# Fitting a nanobody to the helix-and-strand face of a VRR-NUC domain

The surface this nanobody covers is built from two helical stretches, neighbouring β-strands and a few loop residues. It belongs to a VRR-NUC domain-containing protein from Enterobacterales.

Target sequence: MEEQAALIEWADKTVIDGIRIGDYLIHIPNEGKRGPKAAIDAKRLGVRAGVPDLFLVLPRGGYAGLWVEMKSNTGIPSSVQIKWMNKLICEGYAVALCHGFRRGKDSIMKYIAK

Starting nanobody: QWQLVESGGGLVQAGGSLRLSCTASGFTFSEQALGWYRQTAGNEREWVALIFSDGDTDYADSVKGRFTISRDNAKNTVYLQMNSLKPEDTAVYYCTALDLGSVDLIRRYWGQGTPVTVSS

Modelled complex:
């Protein structure tokens, strides 16, 4: 959580090749952010378990965009997360598994340079 | 270099069994998600089974109860035991691995495929 927040803050403050990174970096909320209703409403509106935390909406190097899964130090993706990663890779997206802020930042910078 | 090599395919009668093997080189299975997909002519590869580093497994509905995936980390090998085979199981079977330990983008690796034919 704190590492992801640091990555978003970095992205909002960073301009590379005339592109502000935070303008293209989307957080996919897996918890509900709509009115006072419960998680049932979130599922009805399309919140899906296992979707990666972040999506960078910039096509680069033949990829349609970059999905980033943020994990604390030693976290291993769940089976639901792996099924999503498989689907995204098959559809032409890049996927990165990032253990912390530095890995997230490096992955995004490497991707943009593609 | 990462390589996945499948073996064990062949011709079998409906109701029979086959055991597929997939051996990896150039990486260690212990932190990887491994699986099997299959492909019939003119169709996309379809997911069959996955096994995770903790030993947890998942299967496509069409094979549940008939197929069993397992792994031997010491031999860098994943297995697919296929029982009660049906003609609709006829396909080329591909071993696959996700490189979850990459410091770069996650990559999916495929074997060359091993054909399985189930005759009625």
């Amino acid at each position: 959580m704190e590492e992801q927040a640091a990555l978003i803050e970095w992205a909002d403050k960073t301009v590379i090749d005339g592109i502000r990174i935070g303008d293209y970096l989307i957080h996919i909320p897996n918890e509900g952010k709509r009115g006072p209703k419960a998680a049932i409403d979130a599922k009805r509106l399309g919140v899906r378990a296992g979707v990666p935390d972040l999506f960078l909406v910039l096509p680069r190097g033949g990829y349609a965009g970059l999905w980033v899964e943020m994990k604390s130090n030693t976290g291993i993706p769940s089976s639901v997360q792996i099924k999503w990663m498989n689907k995204l890779i098959c559809e032409g997206y890049a996927v990165a598994l990032c253990h912390g802020f530095r890995r997230g930042k490096d992955s995004i910078m490497k991707y943009i340079a593609k | 270099q990462w390589q996945l090599v499948e073996s064990g395919g062949g011709l079998v009668q409906a109701g029979g069994s086959l055991r597929l093997s997939c051996t990896a080189s150039g990486f260690t299975f212990s932190e990887q998600a491994l699986g099997w997909y299959r492909q019939t002519a003119g169709n996309e590869r379809e997911w069959v089974a996955l096994i995770f580093s903790d030993g947890d497994t998942d299967y496509a509905d069409s094979v549940k109860g008939r197929f069993t995936i397992s792994r031997d980390n010491a031999k860098n090998t994943v297995y697919l035991q296929m029982n009660s085979l049906k003609p609709e199981d006829t396909a080329v079977y591909y071993c696959t691995a996700l490189d979850l330990g990459s410091v770069d983008l996650i990559r999916r690796y495929w074997g060359q495929g091993t054909p399985v034919t189930v005759s009625s």

Every complex here is a computed model, and every binding outcome is a prediction drawn from those models. Numbering runs sequentially along each chain, without an antibody scheme. Target residues are labelled as such, and all others are the binder's. Each candidate is made from and compared with the template, meaning the best design so far.

## CDR1 and CDR3 across the helix and strand

The first candidate is A33S/L105N. In the starting design, A33 in CDR1 rests against target I82 on a helix, while L105 in CDR3 lies against target Y63 and A94. Swap in this pair and the nanobody ends up a weaker predicted binder. The model cannot place it reliably. Both changes put polar groups at nonpolar contacts, a plausible cost, though their effects cannot be separated here.

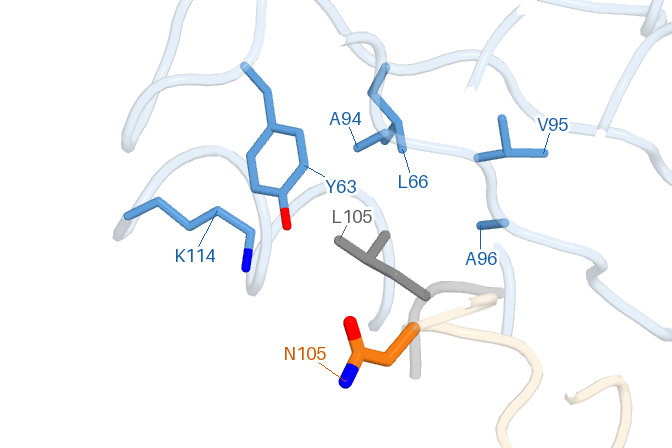
L105N beside target Y63 and A94, with the old side chain gray, the new one orange and target residues blue. Dashes in these pictures mark polar contacts in a single prediction; the text goes by what most predictions agree on, which may be fewer bonds.

A33P alters the same contact with target I82. Relative to the template, it makes the nanobody a roughly equivalent binder in the prediction, and it is not kept. Proline still meets target I82. L50 gains a contact there too, but R108 loses its hydrogen bond to target N86, so gains and losses may cancel.

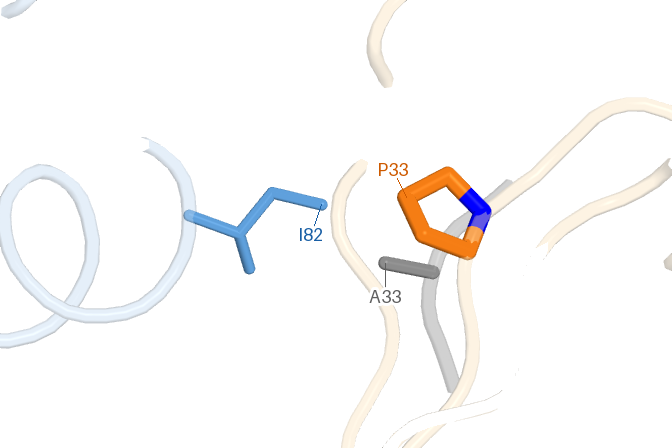
A33P next to target I82.

L98V/L100H changes two CDR3 leucines: L98 grazes target I82, N86 and I89, and L100 leans on target I82. Swapped into the template, the pair is predicted to impair binding. No dependable complex emerges. Shortening one leucine and making the other more polar may thin the nonpolar cover over this helix.

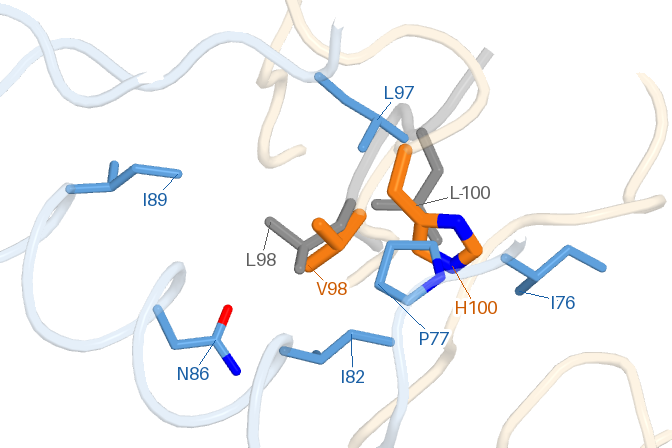
L98V/L100H laid onto the earlier design's pose, near target I82, N86 and I89.

## The K110 helix of the target and the loops around the site

D104Y replaces a CDR3 aspartate that forms a salt bridge with target K110. Following this change, the target is expected to be bound better, and the candidate becomes the template. The tyrosine lies along target S107, K110 and Y111 and hydrogen-bonds to the backbone of target Y111. That broader contact probably outweighs a salt bridge, which often contributes little when exposed to water.

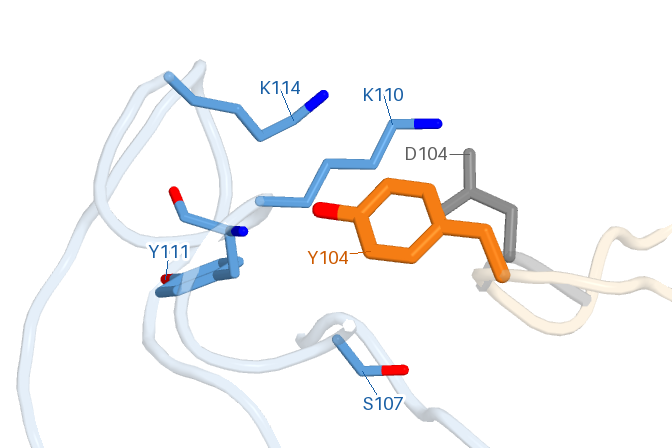
D104Y among target S107, K110, Y111 and K114.

L100V/Y104T changes that tyrosine along with the leucine on target I82. Carrying both, the nanobody is predicted to be a far weaker binder than the template. Its position on the target becomes uncertain. Both replacements are short and β-branched, so they may fail to reach the surfaces their predecessors cover.

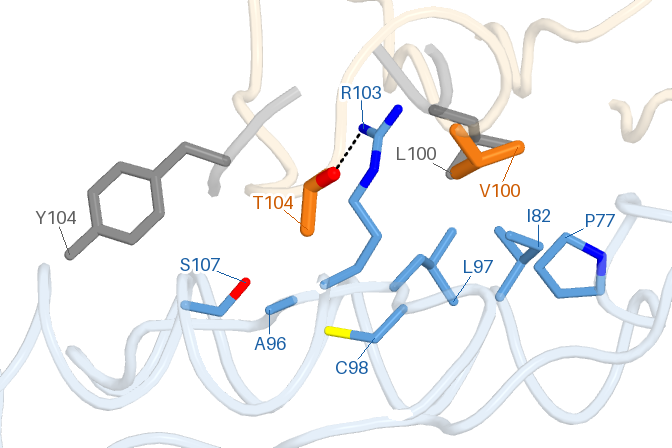
L100V/Y104T with target P77, I82, A96 and S107.

In F52V/V103P, the old CDR2 phenylalanine sits against target S79 and I82, and the old CDR3 valine only brushes target R103. Swap these in and the nanobody ends up a far stronger predicted binder, so both are carried forward. The new residues touch the same partners, so the contacts do not explain the gain. Valine may fit more easily against the helix, or proline may stiffen CDR3 in a useful shape, but neither change is tested alone.

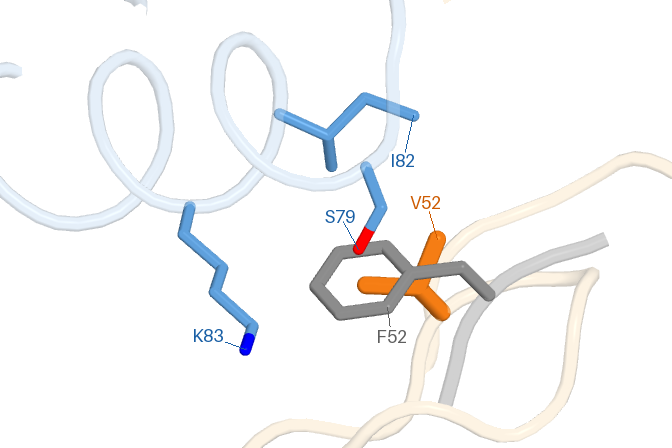
F52V beside target S79, I82 and K83.

## Around target I82 and N86

A33P now goes into a template where A33 makes only glancing contact with target I82. Relative to that template, it gives a better predicted binder and is kept. Proline sits properly against target I82, and its ring probably fills space that alanine leaves open. The same change is neutral in the starting design, where alanine already makes that contact, so a substitution's value can depend on its background.

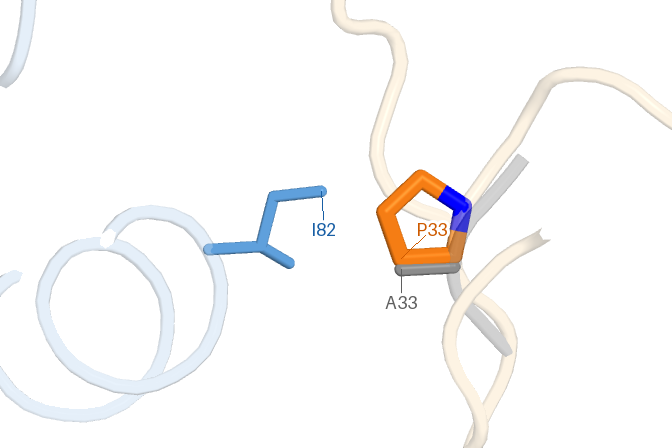
A33P and target I82.

V52Q replaces the valine lying on target S79 and I82. Swapped into the template, it impairs modelled binding. Glutamine gives up both contacts for a hydrogen bond to the backbone of target P77, and framework residues Y37 and W47 come off target C90. The new bond apparently does not repay the lost packing.

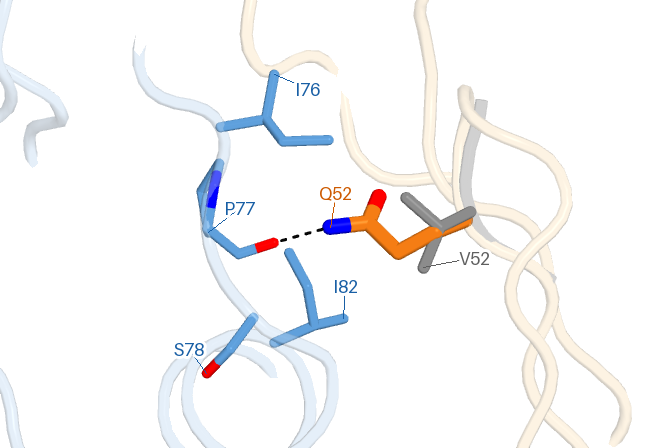
V52Q near target P77, S78 and I82, with the old binder laid onto the new pose.

L98V changes a leucine that now rests on target N86. Following this change alone, the target is expected to be bound far worse. Valine keeps no consistent contact, and further along CDR3, Y104 loses target Y111 while L105 leaves target Y63. Leucine's reach seems to help seat the whole loop.

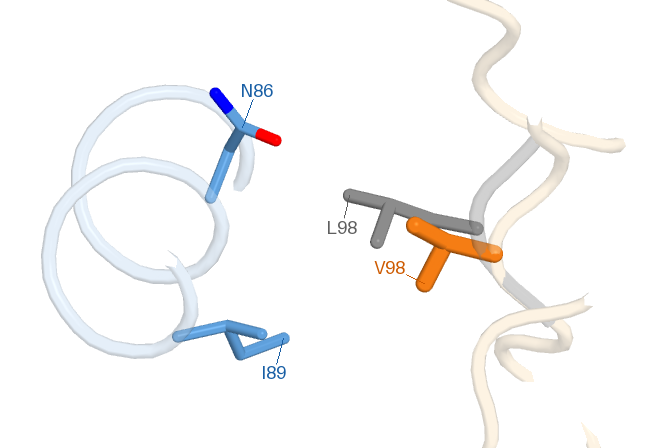
L98V beside target N86 and I89.

## The CDR2 and CDR3 flanks

V52P/Y104D changes the valine on target S79 and I82 and the tyrosine on target S107, K110 and Y111. Carrying this pair, the nanobody is predicted to be a weaker binder than the template. Proline keeps only target S79, and aspartate merely skims target A96, K110 and K114 without recovering its original salt bridge. Reduced packing on either flank could be responsible.

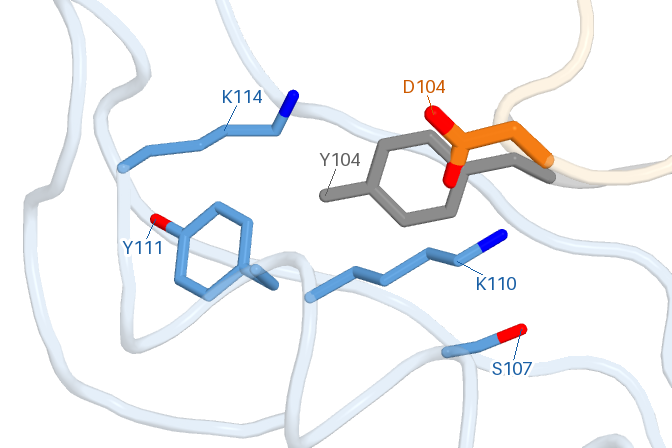
Y104D among target S107, K110, Y111 and K114.

Y104I/R108K changes the same tyrosine, plus the CDR3 arginine that hydrogen-bonds to target N86. Swap them in and predicted binding ends up about level with the template, which stays. Isoleucine contacts target D106 and K110 and makes a backbone hydrogen bond with target S107, while lysine just grazes target I89 and C90. This suggests that another sizeable hydrophobic residue can serve at 104, and that the arginine's bond is dispensable in this pairing.

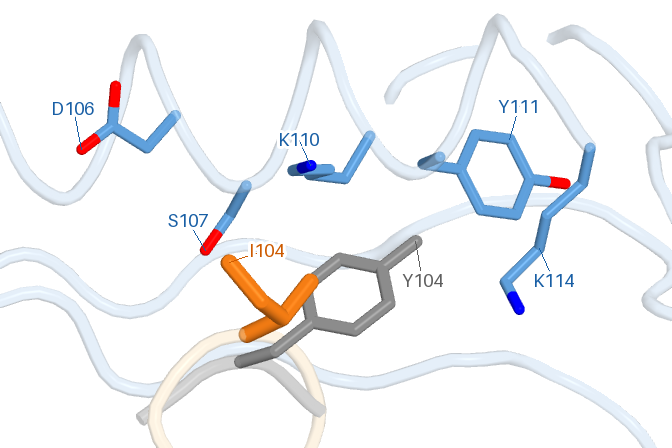
Y104I with target D106, S107, K110 and Y111.

V52T/D58L changes the valine on target S79 and I82 and a CDR2 aspartate lying against target K83. Relative to the template, the pair gives an about equivalent predicted binder and is not adopted. Threonine retains only target S79, whereas leucine spreads across target S79, V80 and K83. One change may be compensating for the other.

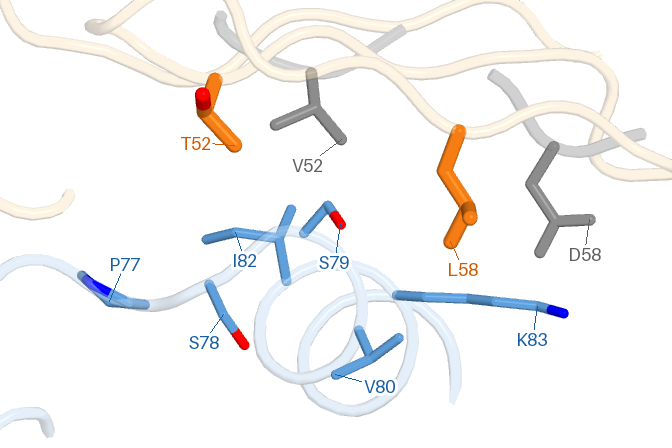
V52T/D58L near target S79, V80, I82 and K83.

## The nonpolar patch and strand edge

P33V replaces the proline on target I82. Swapped into the template, it severely impairs predicted binding. Valine still touches target I82, but W47 loses target C90 and T57 loses its backbone hydrogen bond with target K83. The local contact does not explain the drop; perhaps a branched side chain nudges the binder out of position where the compact ring fits.

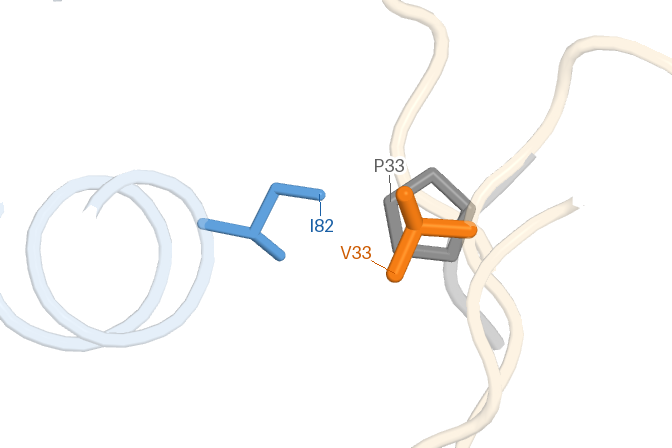
P33V next to target I82.

P33Y/I106Y changes that proline together with CDR3's I106, which nestles against target M85, I89 and V95 and pairs backbone to backbone with target V95. Following these changes, the target is expected to be bound far worse. The modelled nanobody adopts a different pose, with Y33 on target M109 and A113, and Y106 on target T14, I16 and M109. One or both tyrosines are probably too bulky for the original site.

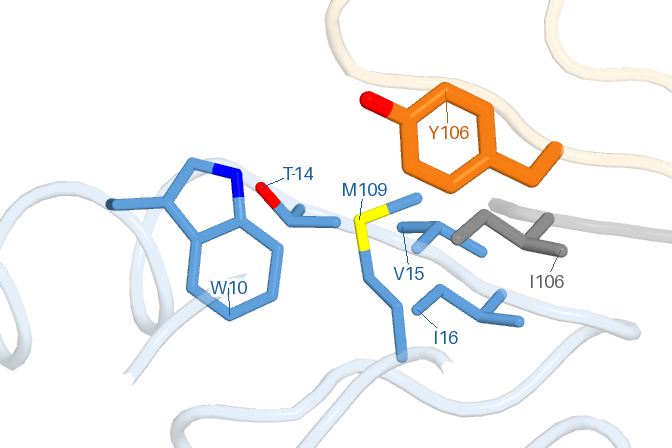
I106Y near target T14, V15, I16 and M109, with the old binder laid onto the new pose.

L105S changes only the leucine against target Y63 and A94. Carrying it, the nanobody is predicted to be a far weaker binder than the template. The model finds no convincing placement, as with the earlier pair containing L105N. This patch likely needs a substantial nonpolar side chain to cover it.

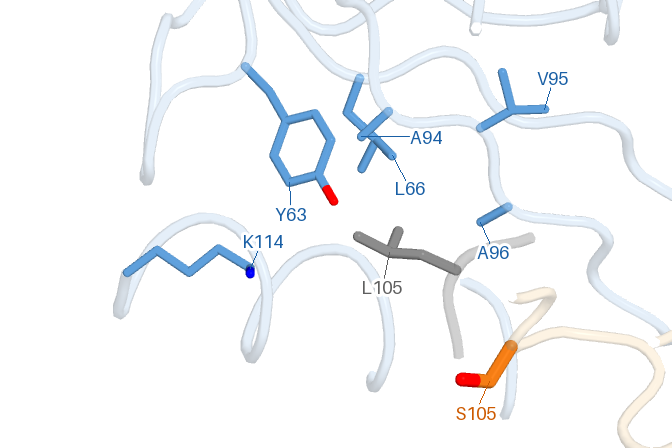
L105S laid onto the earlier design's pose, near target Y63, L66 and A94.

## The polar rim of CDR2

D56Q replaces an aspartate that hydrogen-bonds to target S79 and forms a salt bridge with target K83. Swap it in and the nanobody ends up a weaker predicted binder. Glutamine makes neither interaction and hardly reaches target S79, and the framework contacts with target C90 also go. A short, negatively charged side chain seems well suited to engaging the hydroxyl and the lysine together.

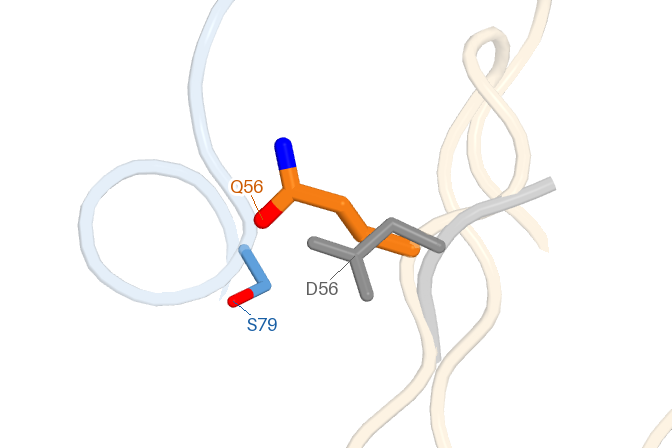
D56Q beside target S79, with the old binder laid onto the new pose.

## The interface as a whole

The best design in the series is the starting nanobody with A33P/F52V/V103P/D104Y. It is predicted to bind far better than the start, and its interface is modelled with confidence.

Best sequence: QWQLVESGGGLVQAGGSLRLSCTASGFTFSEQPLGWYRQTAGNEREWVALIVSDGDTDYADSVKGRFTISRDNAKNTVYLQMNSLKPEDTAVYYCTALDLGSPYLIRRYWGQGTPVTVSS

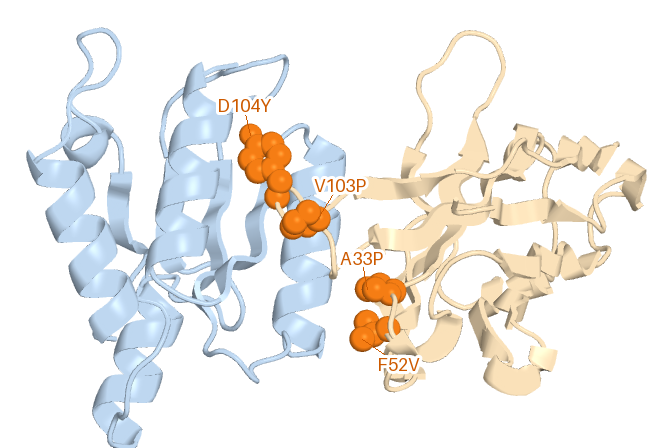
The whole final complex, with the target pale blue, the binder pale orange and the side chains that differ from the start as orange spheres.

Around target I82 and N86, the predictions favor closely fitted nonpolar residues: proline at 33, valine at 52 and leucines at 98 and 100. The evidence for L100 comes only from paired changes, as does that for P103, which arrives with V52.

Along the strand, they favor L105 over target Y63 and A94, and I106 with its backbone paired to target V95. Position 104 does best with hydrophobic bulk against target K110, either tyrosine or, alongside R108K, isoleucine. Negative charge is favored at 56, facing target S79 and K83, while 58 and 108 look more tolerant in the pairs tried.

The changes to avoid, according to these models, are shortening L98, making 105 small or polar, putting valine at 33 or glutamine at 52 or 56, and placing tyrosines at 33 and 106 together.